# Side-chain swaps in a minibinder against a MarR family regulator

The target is a MarR family DNA-binding transcriptional regulator from Marinilactibacillus, possibly just one domain of it. Its site is mostly helical, with some loop residues, and mixes hydrophobic and charged side chains.

Target sequence: MDPRGTIGFELRELSILLIRYIEKEKAINNLEDIQSLQAWTLGYLYKNQHKTIFQKDIEREFSIRKSTTSNLVKRMKKNGFIEEKKGTQSDKRLKQLVLTEKAIAQIQAFKPYVHRLEEKITENINPQEIEQFKETLAKIKANLSC

Starting minibinder, 70 residues: SEERREARRYVEREAREFRRRGEPDQADVLIEIFEDMVASGSPLLNLESMQFIAPALVLRFYLGFLGLYQ

Predicted structure:
Amino acid sequence: MDPRGTIGFELRELSILLIRYIEKEKAINNLEDIQSLQAWTLGYLYKNQHKTIFQKDIEREFSIRKSTTSNLVKRMKKNGFIEEKKGTQSDKRLKQLVLTEKAIAQIQAFKPYVHRLEEKITENINPQEIEQFKETLAKIKANLSC
Amino acid sequence: SEERREARRYVEREAREFRRRGEPDQADVLIEIFEDMVASGSPLLNLESMQFIAPALVLRFYLGFLGLYQ
Repeated sequence: MDPRGTIGFELRELSILLIRYIEKEKAINNLEDIQSLQAWTLGYLYKNQHKTIFQKDIEREFSIRKSTTSNLVKRMKKNGFIEEKKGTQSDKRLKQLVLTEKAIAQIQAFKPYVHRLEEKITENINPQEIEQFKETLAKIKANLSC
Repeated sequence: SEERREARRYVEREAREFRRRGEPDQADVLIEIFEDMVASGSPLLNLESMQFIAPALVLRFYLGFLGLYQ
């Protein structure tokens, strides 16, 4: 059976194309010094600023080991992107991860590139078709999550 | 097997390249994924699967940016 007509094959091909495009854009726009997993973590913390976020929340969200997450947090602190705050009086062992002003500035600097990438992906496609595609993708992800 | 050895060489090369480019956290995650697959006896321990997984870590960067987009 020829797999090239399957959804799995198309997802693989799209992923390869997207990766190549992102790498090209990073080189052209001097984004090569942005550490990828740190950028992802910045986005996560930024979206969840209304919550108290601890290291274990990152471990769970990204499905990565405690040791890997500890190294990530250590490097982000060294880079000046996050700080740790002591927990509440009832549990001072837990340390809240909080974005710095430097991190907020870096996030704002990234936004134009995210917009440009999304514009390229959706170029000349009807917005209604894009919304339907996203809904279908959500269903496929739900099927694969169980 | 030869497939597993080939996959390991690829993973180790890509992890070194990640570190060289200033991506030690991505290198750590790639090694972690490979180690978990070895421990579980995954049937995906082959070069072709690793050649998909390693570049897919770049997509995490893109997904992080989408989380910033409102």

All structures and binding effects here are computed, and none has been checked by experiment. Each mutant is built on and compared with the parent, the best design so far. Swaps always refer to the binder and carry forward only when a mutant becomes the parent.

## R21Q + E32F

Binder R21 has no lasting target contact. E32, in helix 2, lies against target I64 and R65 and hydrogen-bonds to T68 and the R65 backbone.

The pair is predicted to impair binding severely, and no reliable bound pose emerges. Phenylalanine cannot accept those hydrogen bonds, a plausible cause, though R21Q may contribute.

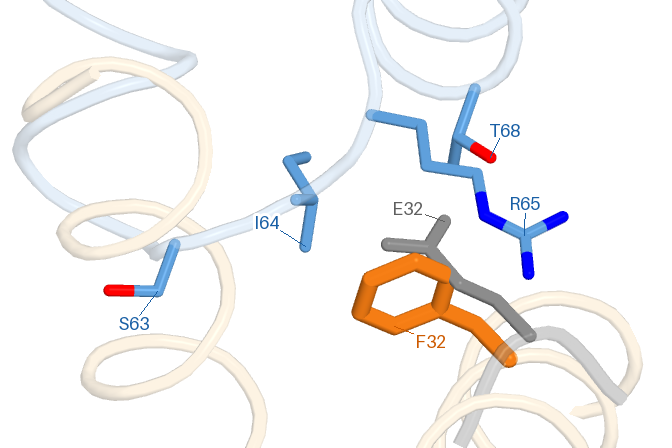
E32F laid onto the parent's pose, with the old side chain gray, the new one orange, and target I64, R65 and T68 blue. Dashes in these pictures mark polar contacts in a single prediction; the text counts only contacts that most of the models share.

## G22Q + E35Y + D36W + Y62L

Binder G22 grazes target Q35, E35 and D36 form salt bridges with target R65, and Y62 rests on target I22.

These swaps are predicted to impair binding greatly. The binder's placement becomes uncertain. Trading two acids beside an arginine for bulky aromatics looks costly, but no swap is isolated.

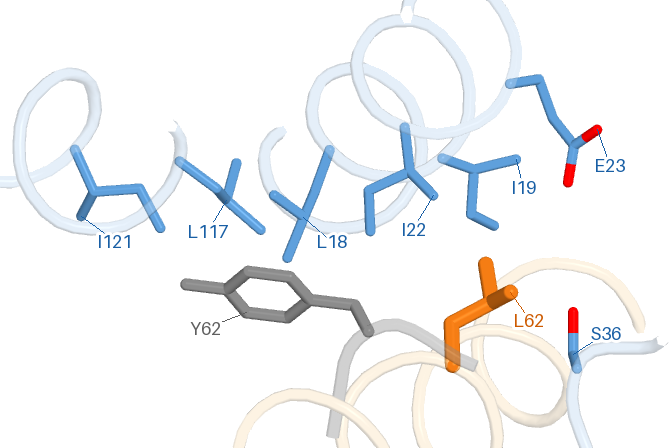
Y62L with target I19, I22, E23 and S36.

## E48N + L59R + F61M + Y69D

In binder helix 3, L59 touches target S15, L18 and I19, F61 meets target S36, and Y69 meets target V114. E48 has no consistent partner.

The combination is predicted to impair binding, leaving no dependable pose. Putting charges against hydrophobic surface at positions 59 and 69 may be responsible.

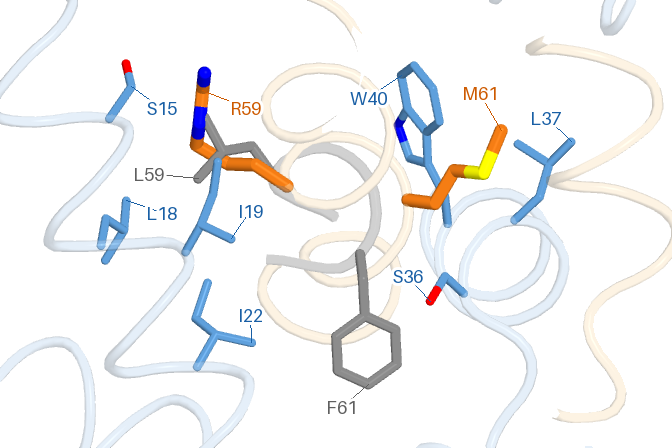
F61M and L59R laid onto the parent's pose, with target S15, L18, I19 and S36.

## E32R

This swap replaces only the glutamate that hydrogen-bonds to target T68 and the R65 backbone.

On its own it is predicted to impair binding sharply. There is no trustworthy pose to inspect, but arginine presumably loses the hydrogen bonds and repels target R65.

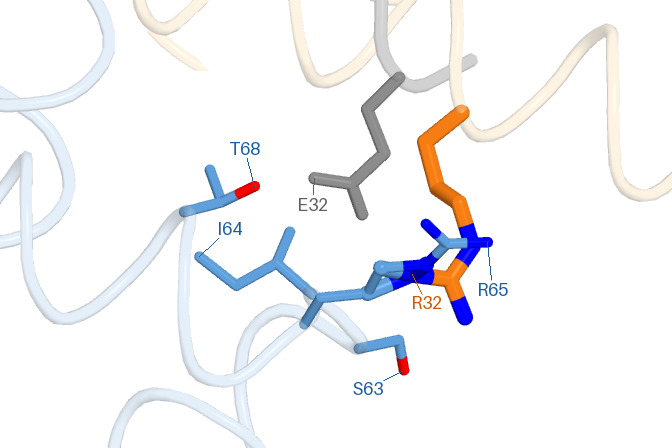
E32R with target I64, R65 and T68.

## F65A

Binder F65, in helix 3, leans on target F110 and V114.

Trimming it to alanine is predicted to improve binding, so this mutant becomes the parent. A65 sits against different target residues, A39 and W40, suggesting that a small side chain lets the helix settle more snugly. A large hydrophobic contact is not automatically a useful one.

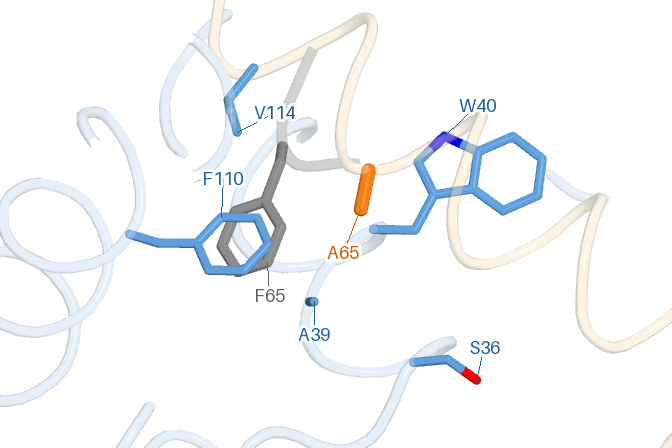
F65A with target A39, W40, F110 and V114.

## D36R + Q51R + L68Y

Binder D36 pairs with target R65, Q51 has no regular contact, and L68 lies over target W40, G43 and Y44.

Together the swaps are predicted to improve binding, and all are kept. Y68 retains leucine's contacts, reaches target K47 and hydrogen-bonds to target E61. R36 bonds to the backbone of target S63, binder E32 gains a salt bridge with target R65, and R51 stays unengaged. Any of the new polar contacts could explain the gain.

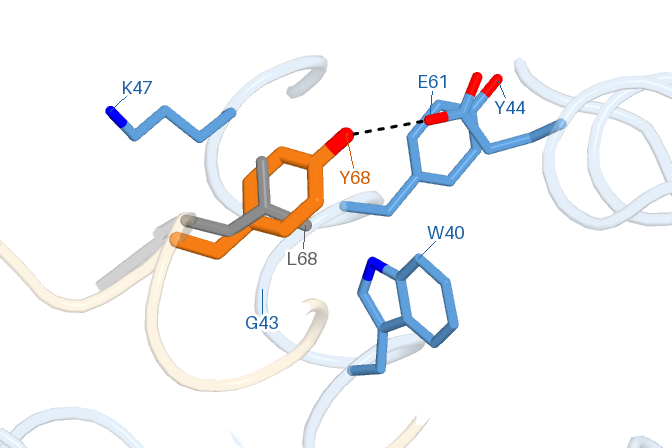
L68Y with target W40, G43, Y44, K47 and E61.

## A65I + Y69F + Q70E

Binder A65 touches target A39 and W40. Y69 lies among target A39, G43, I107, F110 and V114 and hydrogen-bonds to the A39 backbone. Terminal Q70 skims target V114 and E118.

This mutant is predicted to impair binding. F69 loses the hold on target A39, I65 adds contact with target S36, and E70 finds no partner. Crowding at 65 or the missing hydroxyl at 69 may be the cost.

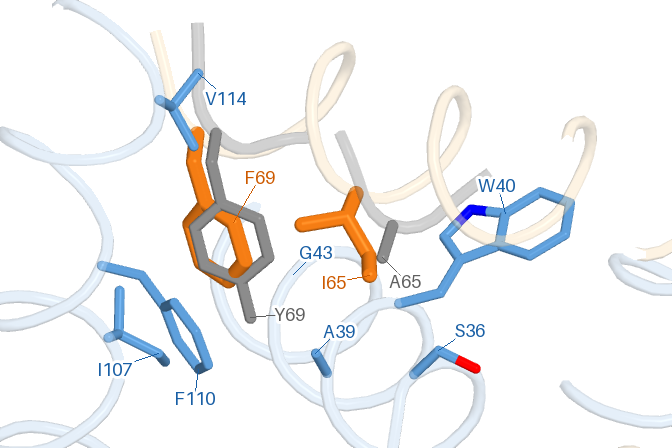
Y69F and A65I with target A39, W40, I107 and F110.

## R60L + Y68W

Binder R60 rests on target W40 and bonds to the backbone of target F62. Y68 covers target W40, G43, Y44 and K47 and bonds to E61.

Swapping both is predicted to impair binding. The new side chains keep the packing, but both hydrogen bonds disappear, and binder Y69 slips off target A39. Tryptophan's larger ring may be a poor substitute for tyrosine's hydroxyl.

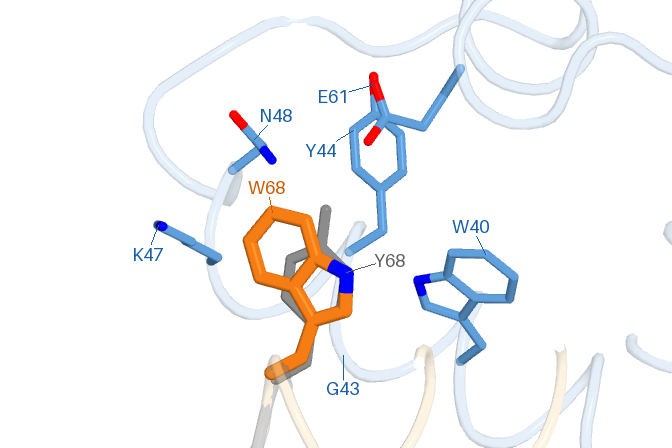
Y68W with target W40, Y44, K47 and E61.

## R60A

Here the arginine touching target W40 and the F62 backbone changes alone.

Predicted binding stays about the same. A60 loses the hydrogen bond and only brushes target W40, so those contacts seem dispensable. That makes Y68W the likelier problem in the previous mutant.

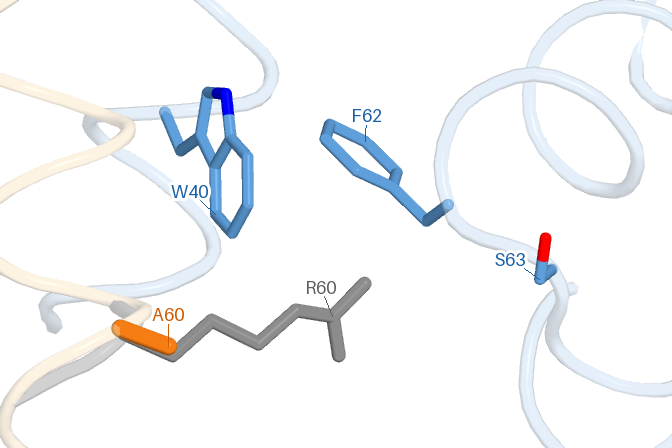
R60A with target W40, F62 and S63.

## D25E + D28G

Both helix 2 aspartates form salt bridges with target R75. D25 also touches target L37 and L72 and hydrogen-bonds to Q38.

Replacing them is predicted to impair binding drastically, with no well-defined complex. Glutamate may be too long for this spot, while glycine removes a charge and tends to weaken helices.

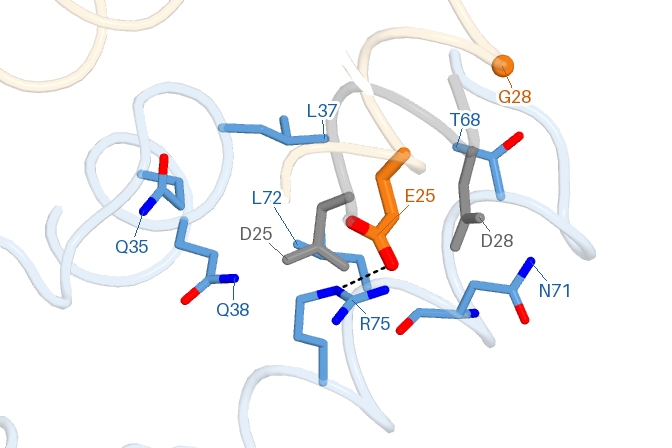
D25E and D28G with target L37, Q38, L72 and R75.

## Y69I

Binder Y69 links the backbone of target A39 to the hydrophobic patch around I107, F110 and V114.

Isoleucine here is predicted to impair binding. It keeps that patch and adds target K111, but lets go of A39 and G43. A short side chain branched near the backbone probably spans this gap poorly.

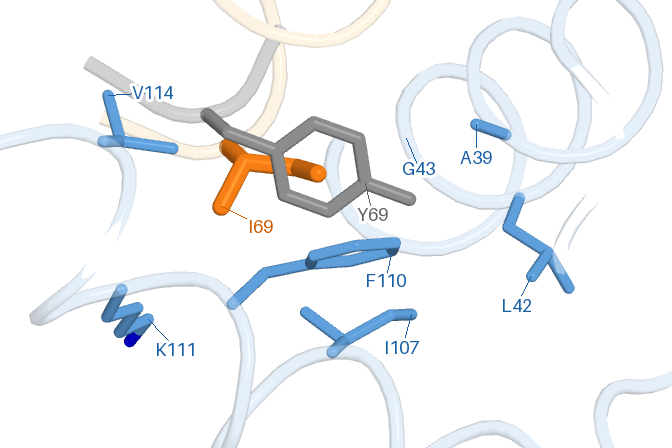
Y69I with target A39, G43, I107, F110 and V114.

## R60K

The parent's R60 contacts target W40 and the F62 backbone.

Lysine leaves predicted binding essentially unchanged. It stays against target W40 without the hydrogen bond, again suggesting that this bond adds little.

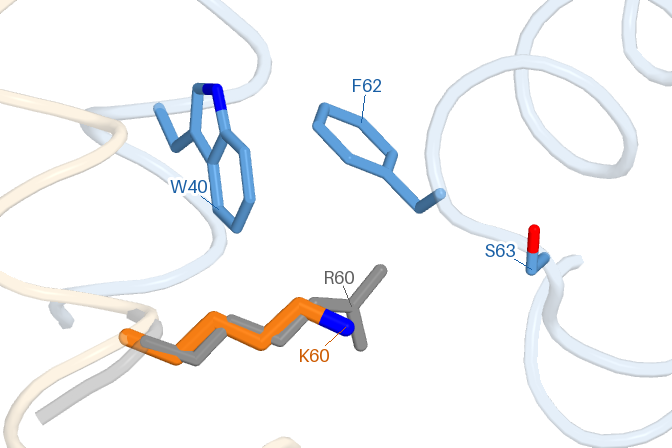
R60K with target W40, F62 and S63.

## E32K + Y62N

Binder E32 engages target I64, R65 and T68. Y62 nestles among target I19, I22, E23 and S36, hydrogen-bonding to that glutamate.

The double swap is predicted to impair binding heavily, and the binder cannot be placed reliably. Charge reversal at 32 could suffice, as with E32R, so the cost of Y62N is unknown.

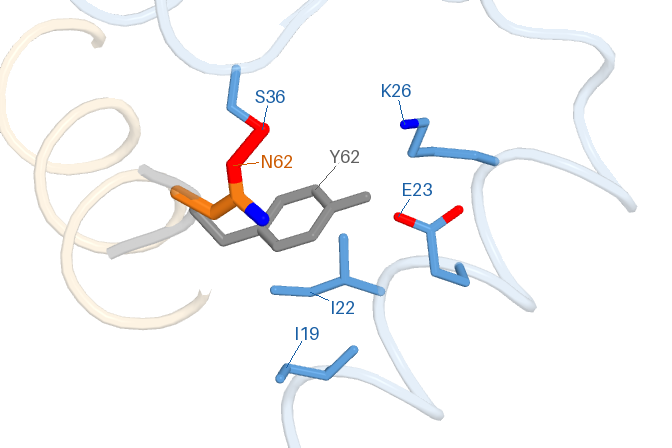
Y62N with target I19, I22, E23 and S36.

## E23D + D28N + Y68H

Binder E23, in a loop, touches target Q35 and hydrogen-bonds to the side chain and backbone of S36. D28 pairs with target R75, and Y68 reaches from target W40 to E61.

The trio is predicted to impair binding. D23 loses the backbone bond, N28 loses the salt bridge, and H68 misses target W40 and E61. Each swap looks conservative, yet the lost reach and charge may add up.

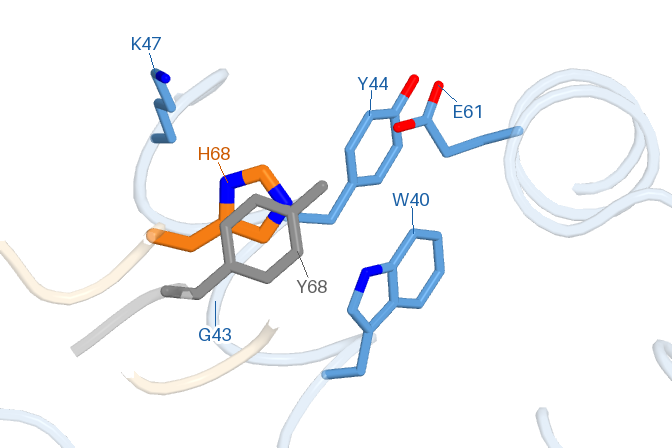
Y68H with target W40, Y44, K47 and E61.

## F61M + G67R

Binder F61 sits against target S36, L37 and W40, while G67 makes no persistent contact.

These swaps are predicted to improve binding and give the new parent. M61 touches the same residues, and R67 forms a salt bridge with target E61. Methionine's flexibility, the charge pair or removing a helical glycine could each help. F61M also appeared in a rejected mutant, so a group's result need not apply to each member.

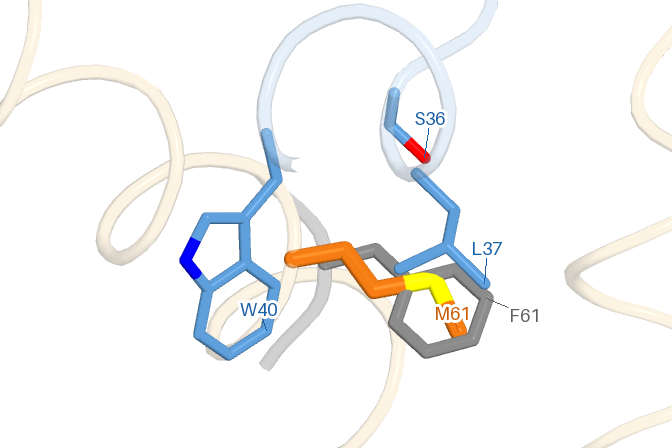
F61M with target S36, L37 and W40.

## E23H + E35D + A65S

Binder E23 now pairs with target K26 as well as holding Q35 and S36. E35 pairs with target R65, and A65 touches target A39 and W40.

Changing all three is predicted to impair binding. H23 moves to target D33, S65 leaves target A39 and bonds to the I34 backbone, and D35 keeps its salt bridge. Losing the loop glutamate's network is a plausible reason.

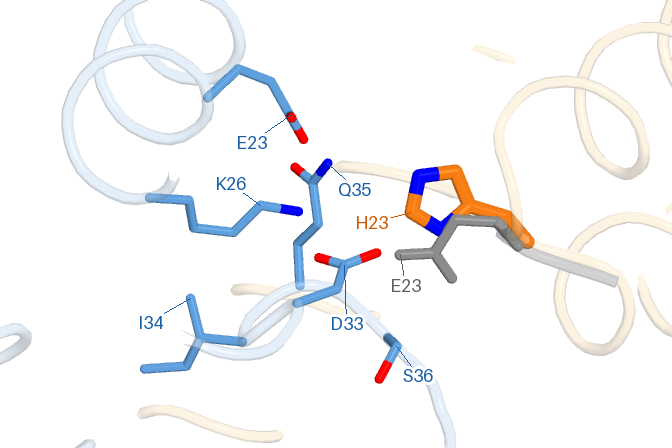
Binder E23H with target K26, D33, Q35 and S36.

## E23D + E32D + M61S + L66D

Binder E23 holds target K26, Q35 and S36, and E32 holds target I64, R65 and T68. M61 touches target S36, L37 and W40, while L66 meets target V114 and L117.

This set is predicted to impair binding by a wide margin. D23 keeps only a bond to target S36, and D32 retains its salt bridge but loses its hydrogen bonds. S61 gives up target L37, and D66 gives up target L117. Shorter acids and lost hydrophobic surface may both contribute.

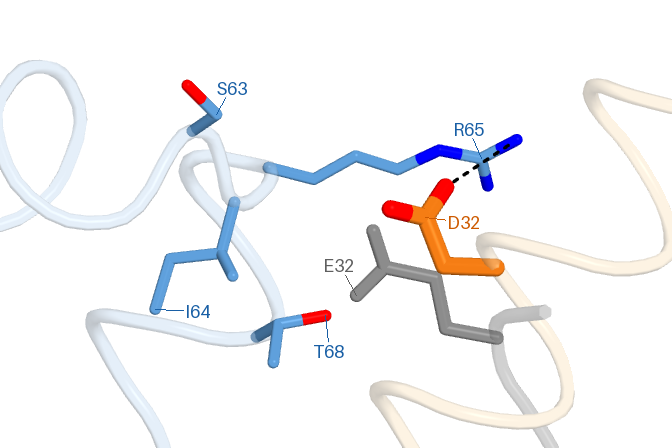
E32D with target I64, R65 and T68.

## R21K + I33V + F52I + Y69L

Binder R21 just reaches target E23, I33 has no stable target contact, and F52 lies on target R12. Y69 bonds to the backbones of target A39 and G43 and covers the patch around F110.

The mutant is predicted to improve binding and becomes the parent. K21 forms a salt bridge with target E23, V33 remains unengaged, and I52 only grazes target R12. L69 touches target G43, I107 and F110 without hydrogen bonds. The salt bridge may help, and leucine, unlike isoleucine, still reaches G43, but the contacts do not fully explain the gain.

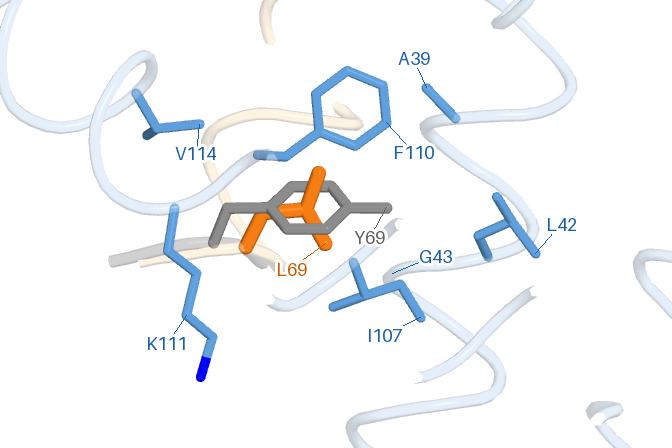
Y69L with target A39, G43, I107 and F110.

## L59A

Binder L59 rests on target S15, L18 and I19.

Alanine is predicted to make little difference to binding, and the parent stays. A59 still touches target S15 and I19, and binder Y62 gains contact with I19, perhaps compensating for the lost bulk.

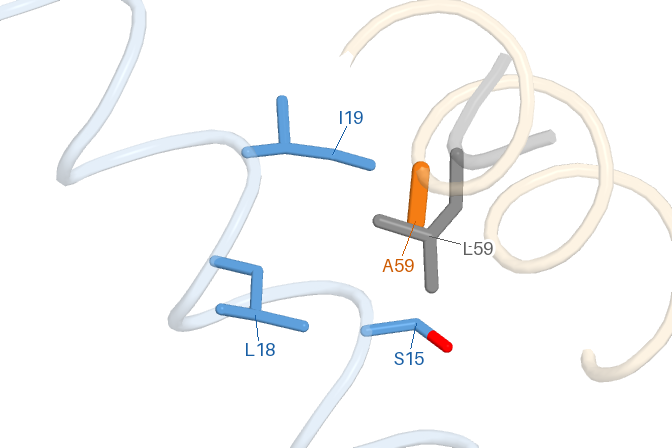
L59A with target S15, L18 and I19.

## The final design and what this target wants

The best design carries R21K + I33V + D36R + Q51R + F52I + F61M + F65A + G67R + L68Y + Y69L. Together these are predicted to improve binding greatly over the start, with a confidently modeled interface.

Final sequence: SEERREARRYVEREAREFRRKGEPDQADVLIEVFERMVASGSPLLNLESMRIIAPALVLRMYLGALRYLQ

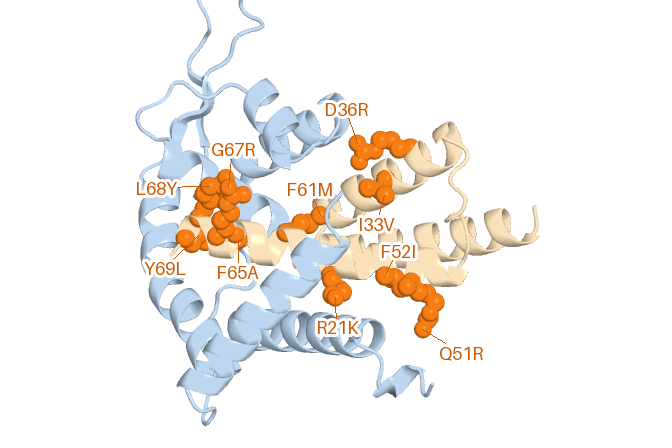
The final complex, with the target pale blue, the binder pale orange and side chains that differ from the start as orange spheres.

The predictions favor an acidic face along binder helix 2 and the preceding loop. The clearest case is E32, facing target R65 and T68. Combined swaps also support keeping D25 and D28 against target R75, and binder E23 against target K26 and S36. Avoid positive charge at 32, and be wary of changing these acids' lengths.

On helix 3, they favor a small alanine at 65 against target A39 and W40. With less direct evidence, they favor methionine at 61, tyrosine at 68 reaching target E61, and leucine at 69 near target I107 and F110. Binder Y62 and L66 are worth keeping, though neither was swapped alone. Positions 59 and 60 each tolerate alanine. Avoid bulk at 65, isoleucine at 69 and, more tentatively, charges against the target's hydrophobic patches.